# Nanobody mutations against a DUF302 domain-containing protein

The target is a DUF302 domain-containing protein from Pseudomonadota.

Target sequence: MMRLPRRSEGLYLVLCLLLWSAGARASEPPAGDGVRMVPLHATLLQASTTKPFEDVREEIEFAITERNFRITGRNTIGAALRKRGFPDFPDVEVIHFCNLQNAREVLLLDPGFVAQMPCRITLHEQNGRVIISAILLPEDNPDERVNAFARRLNRQLREIVDFALYGF

Starting nanobody, the first reference (both chains are numbered sequentially): QVQLQESGGGLVQAGGSLRLSCAGSGRLDENYILAWFRQAPGKEREFVSSITYDGAHTVYRDSVKGRFTIARDNAANAVYLQMNSLKPEDTAVYYCAARNQLTRSEYWGQGTQVTVSS

Predicted starting complex, target first:
């Protein structure tokens, strides 16, 4: 049962309204018509290994599916370029994956978060190594429940990469 | 060549603990990652945990994280798996494995049975 003190109720309500209005303004910034640019800050999770590219790809995909994600697509950019007349182009791949229960949970809290959910891991060859990269989900949402979701998924991204490096 | 031998399996009640040991013969130098796998009847063998030579990197299957701890003793040429808070679904034959990161050679033990009763 929620209880509001008599005198401090008024002060508490005013503070709540001010905080709620500020939070609503920060979480409800509908752009008017037209295009705008919104700066974002992102952290890149990145690792490298001398393991063969095919092994890394297989281990990443295994670690993704073991965590109840579904692989929804692959862009085999390096292979596509080799077929298009660049036969020495190194391997470059993007692996897309998703968990719809996770997506439902976070998007009910903040529909705009979909723009910042890069559910993907990239692999590319460089200087005799395989480079594994993922853009981490932002953890600076006004809604802490979204941040808790982001932290959980970012931990899973780290675990997927760790398996590719040190699992077999 | 490397040979691996597991020990420490047995019957334990749910919530109990066991410590598995894997003794290696042959050289398990810095090029080897050591691991534990398990296989329940009728299921495919599955990764449980792994550890690098210096112990700086450990990997765990999600379902055992926080309950199992892998450790490596290079002087004893051995790897261990401390299994706490055991559940019936942990029942399996547990295998010790080693993979050379340079040559990709793999070596496997013969397994030790772990049975967790409710």
């Amino acid at each position: 049962m929620m209880r509001l003190p008599r005198r401090s109720e008024g002060l508490y309500l005013v503070l709540c309204l001010l905080l709620w209005s500020a939070g609503a303004r920060a979480s409800e910034p509908p752009a008017g018509d037209g295009v705008r640019m919104v700066p974002l800050h992102a952290t890149l999770l990145q690792a490298s290994t001398t393991k063969p590219f095919e092994d890394v790809r297989e281990e990443i995909e295994f670690a993704i599916t073991e965590r109840n994600f579904r692989i929804t697509g692959r862009n085999t950019i390096g292979a596509a370029l080799r077929k298009r007349g660049f036969p020495d182009f190194p391997d470059v791949e993007v692996i897309h994956f998703c968990n719809l229960q996770n997506a439902r949970e976070v998007l009910l809290l903040d529909p705009g978060f979909v723009a910042q959910m890069p559910c993907r891991i990239t692999l590319h060859e460089q200087n005799g190594r395989v480079i594994i990269s993922a853009i981490l989900l932002p953890e600076d949402n006004p809604d802490e429940r979204v941040n808790a979701f982001a932290r959980r998924l970012n931990r899973q991204l780290r675990e997927i990469v760790d398996f590719a490096l040190y699992g077999f | 060549q490397v040979q691996l031998q597991e020990s420490g399996g047995g019957l334990v009640q749910a919530g109990g603990s066991l410590r598995l040991s894997c003794a290696g013969s042959g050289r398990l130098d810095e090029n080897y990652i050591l691991a534990w796998f398990r296989q329940a009847p009728g299921k495919e063998r599955e990764f449980v945990s792994s550890i690098t030579y210096d112990g700086a990197h450990t990997v765990y299957r999600d379902s055992v994280k926080g309950r199992f701890t892998i450790a490596r003793d290079n002087a004893a040429n051995a790897v261990y798996l401390q299994m706490n808070s055991l559940k019936p679904e942990d029942t399996a034959v547990y295998y010790c494995a080693a993979r050379n990161q340079l040559t990709r050679s793999e070596y496997w033990g013969q397994g030790t049975q772990v049975t967790v009763s409710s």

All structures and effects described here are computed predictions, and none has been confirmed by experiment.

## Aspartate in place of Ser50

Problem: What does aspartate in place of Ser50, in the binder's CDR2, do to the design?

Solution: The predicted effect is strongly negative. Ser50 hydrogen-bonds to the backbone of target Tyr166, whereas the variant has no reliable docked position. Aspartate probably suits this spot poorly because it brings a charge and lacks serine's hydrogen-donating hydroxyl.

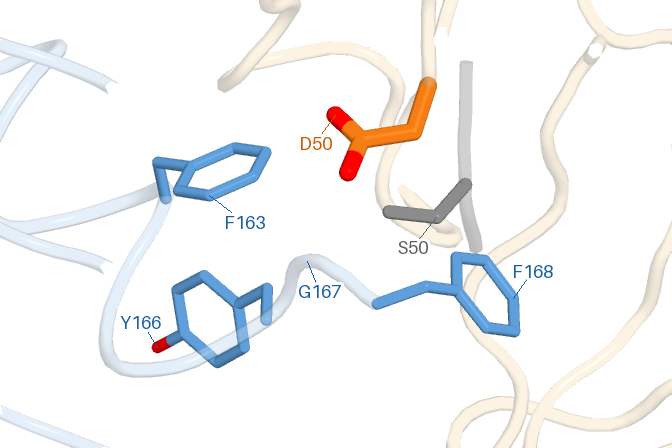
Aspartate in place of Ser50 near target Tyr166 and Gly167, with the old side chain gray, the new one orange and target residues blue. Here and below, any dashes link polar atoms that lie close in one sampled model; a bond that most other predictions lack is treated as absent in the text.

## Phenylalanine in place of Arg99

Problem: How does phenylalanine in place of Arg99, in the binder's CDR3, fare?

Solution: It is predicted to weaken binding. Arg99 forms a salt bridge with target Glu59 and rests against Phe168, although it lies near the similarly charged Lys51. Phenylalanine cannot form that bridge, which may explain why the variant's placement is uncertain.

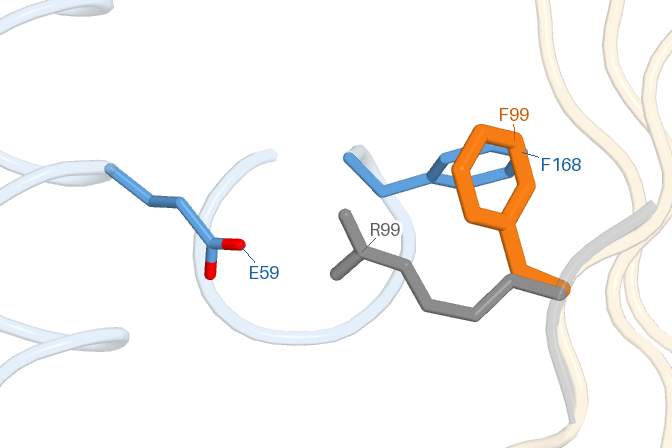
An overlay of phenylalanine in place of Arg99, with target Glu59 and Phe168.

## Glutamine in place of His57

Problem: What follows from glutamine in place of His57, in the binder's CDR2?

Solution: The variant comes out far behind in the prediction. His57 both lies against target Tyr166 and hydrogen-bonds to it. Glutamine can also form hydrogen bonds, yet no dependable complex emerges, suggesting that histidine's flat ring matters.

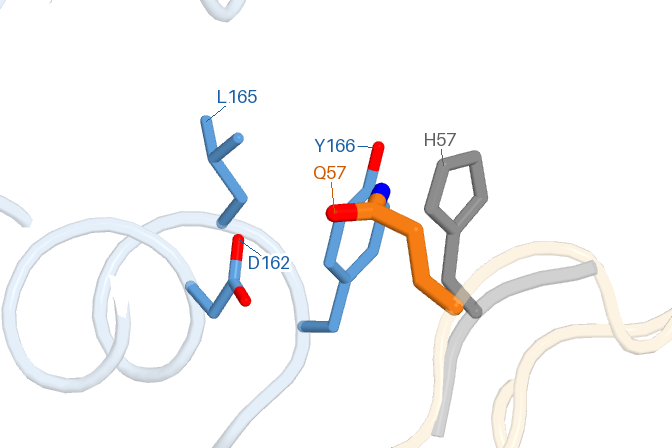
An overlay of glutamine in place of His57, with target Leu165 and Tyr166.

## Isoleucine in place of Ala35

Problem: How does isoleucine in place of Ala35, in the binder's CDR1, affect the design?

Solution: The mutation is predicted to be very damaging. Ala35 touches Phe168, the target's terminal residue, as do binder Ile33, Phe37, Ala97 and Arg99. The variant does not dock convincingly, perhaps because isoleucine takes space that the target's ring needs.

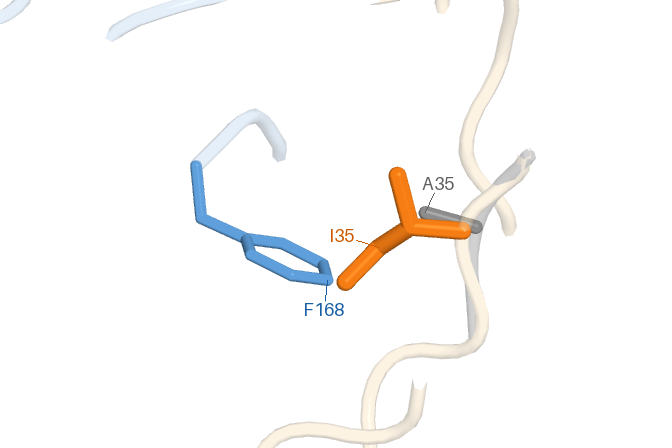
An overlay of isoleucine in place of Ala35, with target Phe168.

## Serine in place of Glu106

Problem: What is the effect of serine in place of Glu106, in the binder's CDR3?

Solution: It is expected to hurt. Glu106 only grazes target Phe168, yet with serine the binding arrangement becomes uncertain. So faint a contact does not readily explain the result.

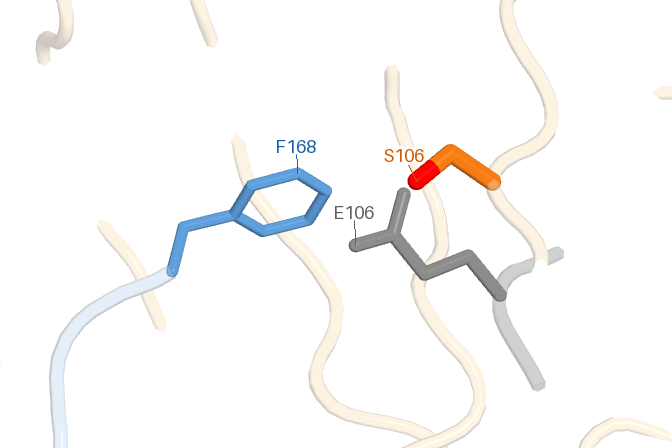
Serine in place of Glu106, with target Phe168.

## Lysine in place of Ala35

Problem: How does the binder fare with lysine in place of Ala35, in CDR1?

Solution: The predicted effect is severely negative. Alanine's methyl group meets target Phe168, while the lysine variant finds no trustworthy fit. As with isoleucine, crowding is the likely cause, here with the added cost of a charge in nonpolar surroundings.

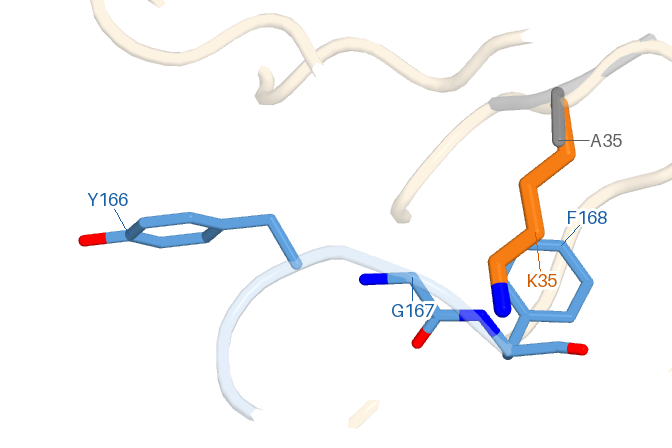
An overlay of lysine in place of Ala35, with target Tyr166, Gly167 and Phe168.

## Asparagine in place of Arg104

Problem: What does asparagine in place of Arg104, in the binder's CDR3, change?

Solution: The mutation is predicted to be advantageous, and this variant becomes the reference. Arg104 lies against target Pro52 and forms a salt bridge with Asp55. Asparagine exchanges these for a hydrogen bond to the backbone of target Thr50.

Meanwhile, binder Gln101 gains a backbone hydrogen bond to Thr50, and binder Arg99 settles against target Lys51. A shorter, neutral side chain may let CDR3 fit this target loop more closely.

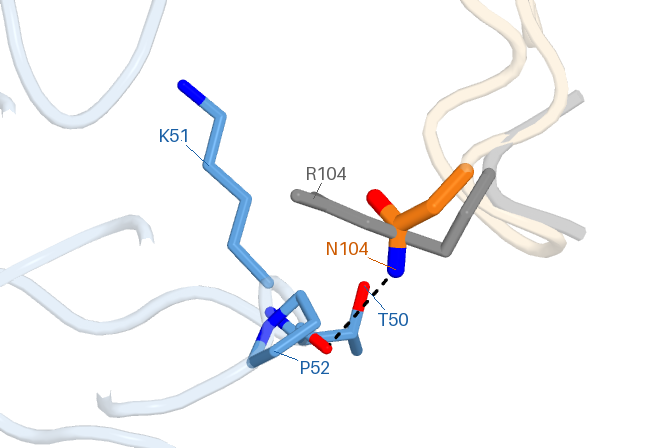
An overlay of asparagine in place of Arg104, with target Thr50, Lys51 and Pro52.

## Alanine in place of Ser50

Problem: What happens with alanine in place of Ser50, in the binder's CDR2?

Solution: It is predicted to weaken binding sharply. Alanine lacks the hydroxyl that bonds to the backbone of target Tyr166, and the variant cannot be placed with confidence. Since alanine adds neither bulk nor charge, the missing hydroxyl is a plausible explanation for both this result and the aspartate one.

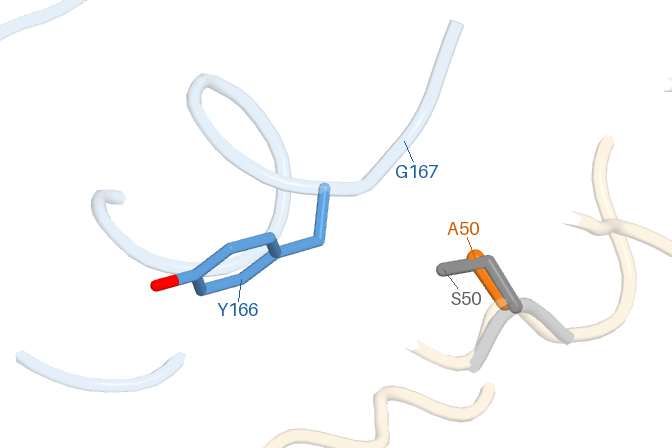
An overlay of alanine in place of Ser50, with target Tyr166 and Gly167.

## Lysine in place of Val59

Problem: How does lysine in place of Val59, in the binder's CDR2, compare with the reference?

Solution: It falls far behind in the prediction. Val59 sits against Asp162, Phe163 and Tyr166 on a target helix. Lysine might in principle pair with the aspartate, but no credible complex forms. This largely aromatic patch seems to prefer a nonpolar partner.

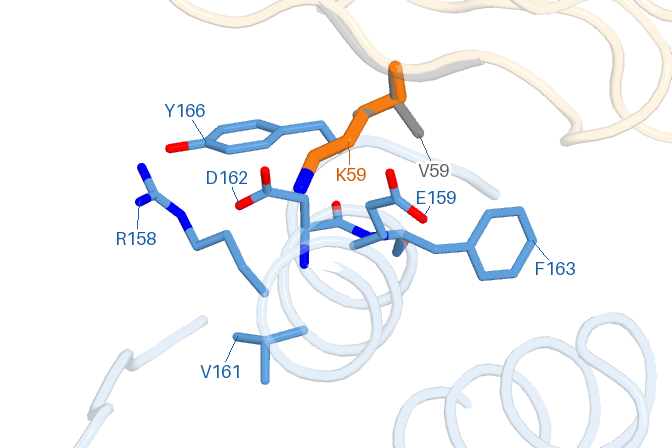
An overlay of lysine in place of Val59, with target Asp162, Phe163 and Tyr166.

## Valine in place of Arg99

Problem: What does valine in place of Arg99, in the binder's CDR3, do?

Solution: The mutation is expected to hurt badly. In the current reference, Arg99 lies along target Lys51 and Phe168. Valine removes the like-charge pairing with Lys51, but the docking becomes unreliable. Arginine's reach and its charge, near target Asp55 and Glu59, probably outweigh that repulsion.

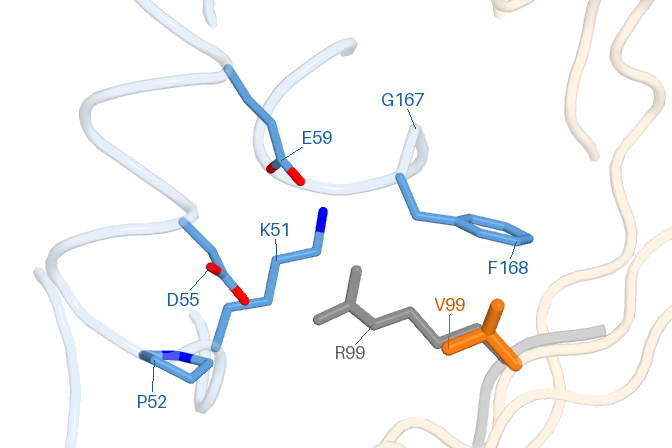
An overlay of valine in place of Arg99, with target Lys51, Asp55, Glu59 and Phe168.

## Threonine in place of Arg99

Problem: How does threonine in place of Arg99, in the binder's CDR3, perform?

Solution: The predicted effect is strongly negative. Arginine's contacts with target Lys51 and Phe168 give way to an ill-defined complex. Threonine is about valine's size but carries a hydroxyl, so polarity alone apparently cannot replace a long, positive side chain.

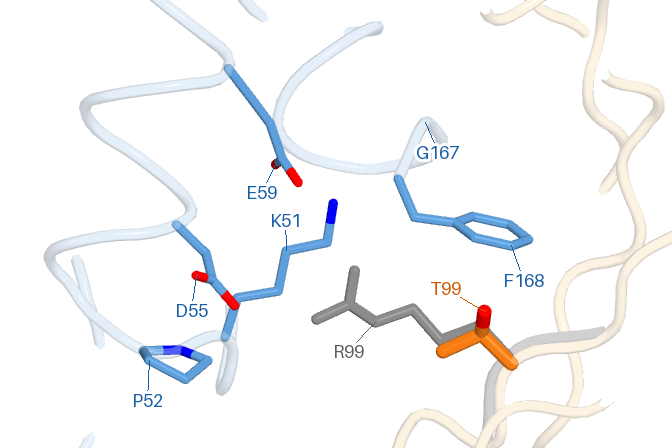
An overlay of threonine in place of Arg99, with target Lys51, Asp55, Glu59 and Phe168.

## Tyrosine in place of Glu106

Problem: What comes of tyrosine in place of Glu106, in the binder's CDR3?

Solution: The mutation is predicted to be tolerated, with essentially no change, and the reference keeps glutamate. Glu106 now rests on target Phe168, and tyrosine does the same. Together with the serine result, this suggests that the position needs some length but no particular charge.

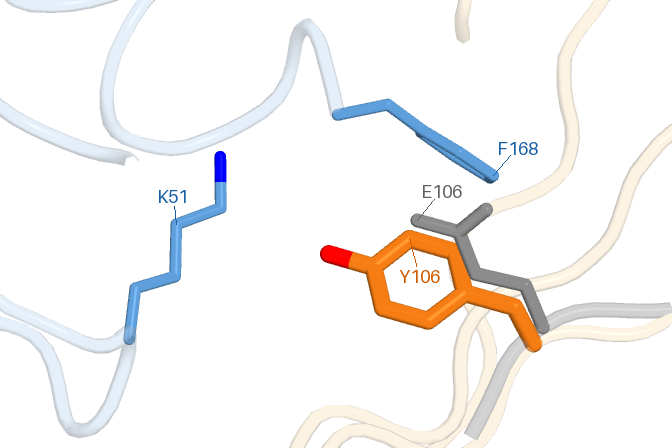
Tyrosine in place of Glu106, with target Lys51 and Phe168.

## Tryptophan in place of Ile33

Problem: What is the outcome of tryptophan in place of Ile33, in the binder's CDR1?

Solution: It is predicted to be highly damaging. Ile33 fits against both Tyr166 and Phe168 of the target, whereas the variant has no well-defined position. Tryptophan is also hydrophobic, so its much larger, rigid shape is the likelier obstacle.

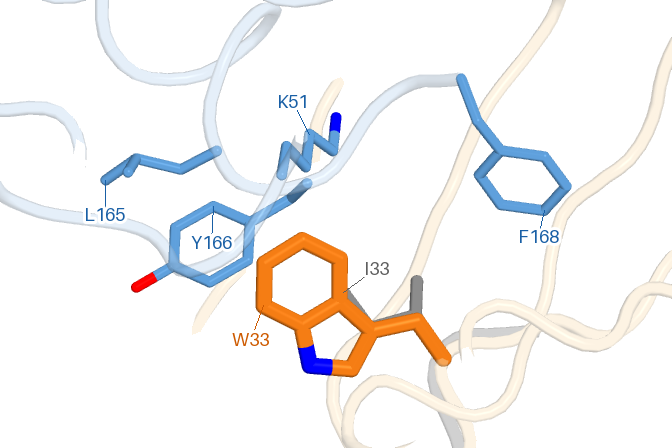
An overlay of tryptophan in place of Ile33, with target Tyr166 and Phe168.

## Tryptophan in place of Asn104

Problem: How does tryptophan in place of Asn104, in the binder's CDR3, affect the design?

Solution: It is predicted to strengthen binding, and the variant becomes the reference. Like asparagine, tryptophan hydrogen-bonds to the backbone of target Thr50. It adds further hydrogen bonding to that residue and lies across Thr50, Lys51 and Pro52.

Binder Gln101 loses its bond to Thr50, and binder Val59 and Arg99 no longer lean on target Asp162 and Lys51, respectively. A broad ring that can also donate a hydrogen bond seems to more than compensate.

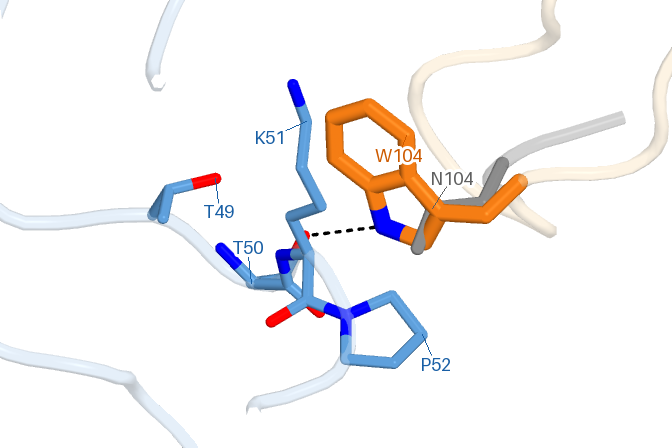
Tryptophan in place of Asn104, with target Thr50, Lys51 and Pro52.

## Tyrosine in place of Ala35

Problem: What does tyrosine in place of Ala35, in the binder's CDR1, do?

Solution: The variant comes out far behind in the prediction. Alanine's contact with target Phe168 gives way to a complex too uncertain to interpret. Aromatic rings often pair well, but here tyrosine probably competes with Phe168 for the same space.

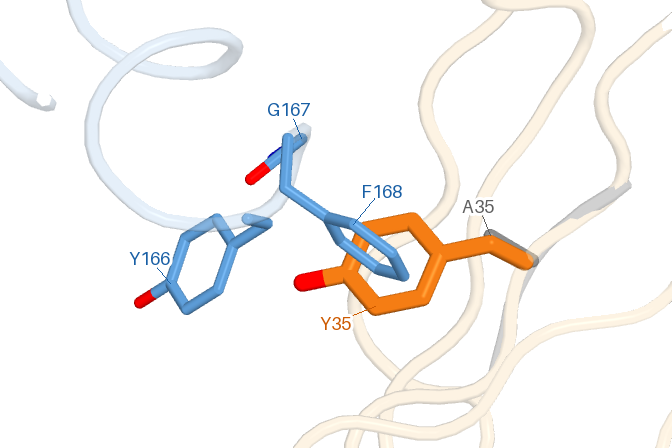
An overlay of tyrosine in place of Ala35, with target Tyr166, Gly167 and Phe168.

## Phenylalanine in place of Val59

Problem: What follows from phenylalanine in place of Val59, in the binder's CDR2?

Solution: The predicted effect is strongly positive, making this variant the reference. Valine touches target Phe163 and Tyr166, while phenylalanine extends the contact to Asp162 and Gly167. A wider nonpolar surface likely suits this aromatic patch, consistent with the lysine result.

The surrounding contacts shift too. Binder Ser50 moves its hydrogen bond from the backbone of target Tyr166 to that of Gly167, and binder His57 stays against Tyr166 but loses its hydrogen bond. Binder Phe47 exchanges target Gly167 for Phe62, and binder Glu106 regains contact with Phe168.

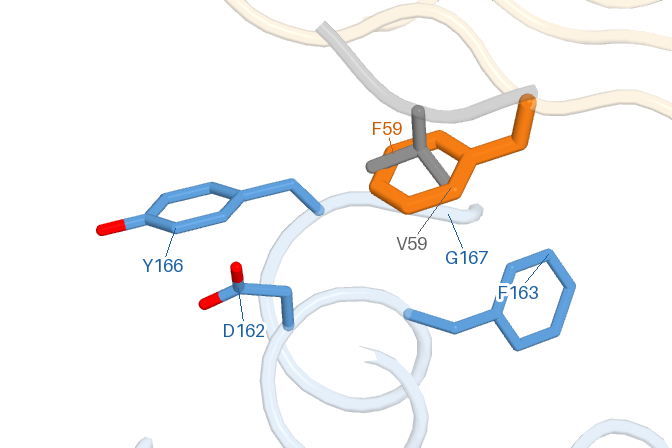
Phenylalanine in place of Val59, with target Asp162, Phe163, Tyr166 and Gly167.

## Phenylalanine in place of Ala35

Problem: How does phenylalanine in place of Ala35, in the binder's CDR1, fare?

Solution: It is expected to hurt greatly. Ala35 still meets target Phe168 in the reference, and the variant does not dock reliably. Isoleucine, lysine, tyrosine and phenylalanine differ in chemistry but are all larger than alanine, which points to a size limit.

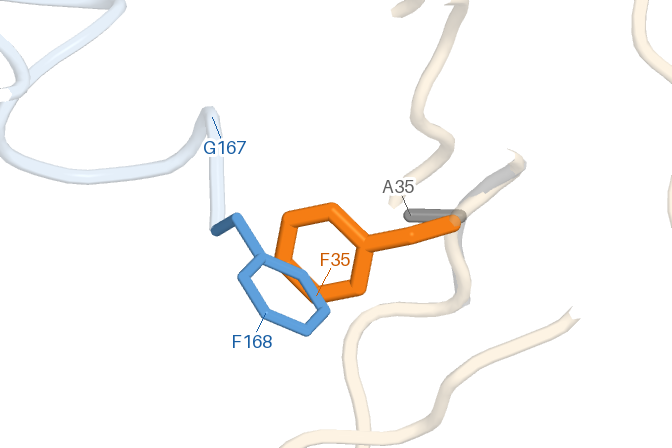
An overlay of phenylalanine in place of Ala35, with target Gly167 and Phe168.

## Tyrosine in place of Arg99

Problem: What is the effect of tyrosine in place of Arg99, in the binder's CDR3?

Solution: The mutation is predicted to weaken binding substantially. Arg99 now forms a salt bridge with target Asp55 while resting on Phe168, and the tyrosine variant lacks a convincing fit. Like phenylalanine, valine and threonine, tyrosine cannot offer the combination of flexible length and positive charge that this position seems to need.

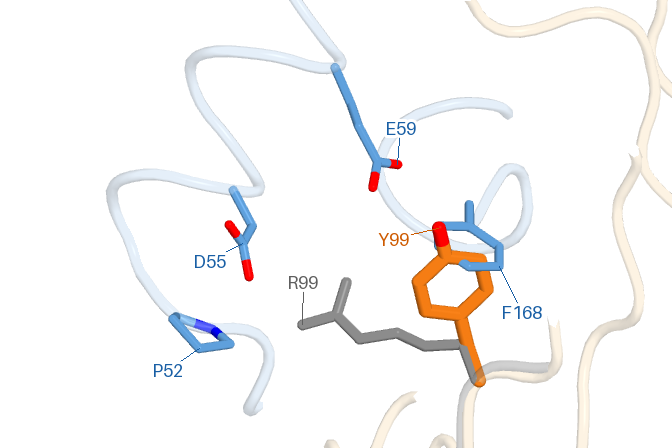
An overlay of tyrosine in place of Arg99, with target Asp55, Glu59 and Phe168.

## The resulting design

The best design carries phenylalanine in place of Val59 and tryptophan in place of Arg104, the latter reached by way of asparagine. It comes out far ahead of the starting nanobody in the prediction, and its interface is modelled with confidence.

Its sequence: QVQLQESGGGLVQAGGSLRLSCAGSGRLDENYILAWFRQAPGKEREFVSSITYDGAHTFYRDSVKGRFTIARDNAANAVYLQMNSLKPEDTAVYYCAARNQLTWSEYWGQGTQVTVSS

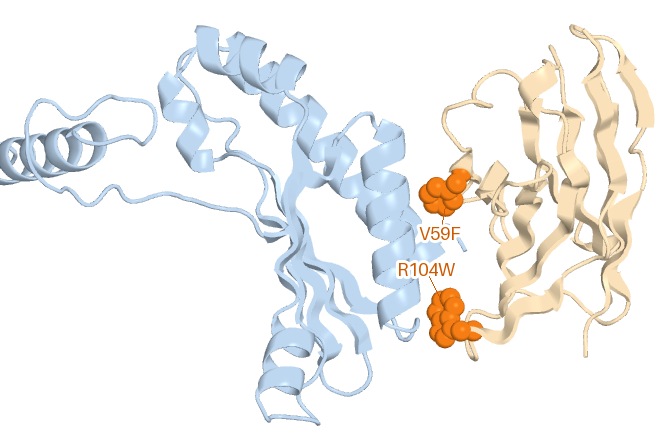
The whole final complex, with the target pale blue, the binder pale orange and the mutated side chains as orange spheres.

## What this target wants from a binder

The predictions favor a snug, mostly nonpolar pocket for target Phe168, lined by binder Ile33, Ala35, Phe37, Ala97, Arg99, Glu106 and Trp108. Position 35 should stay small, and position 106 appears to need the reach of glutamate or tyrosine.

Against the target helix bearing Phe163 and Tyr166, they favor phenylalanine at binder position 59 and histidine's ring at 57, with serine at 50 bonding to the adjacent target backbone. Against the target loop from Thr50 to Pro52, tryptophan at binder position 104 does best, combining hydrogen bonding with broad contact.

Arginine is preferred at binder position 99, near target Asp55 and Glu59. The framework Arg61 also forms a salt bridge, with target Glu66, though no variant tests its value.

The predictions argue against adding bulk at binder positions 33 and 35, removing the hydroxyl at 50 or the ring at 57, placing lysine at 59, making 99 neutral, or shortening 106 to serine.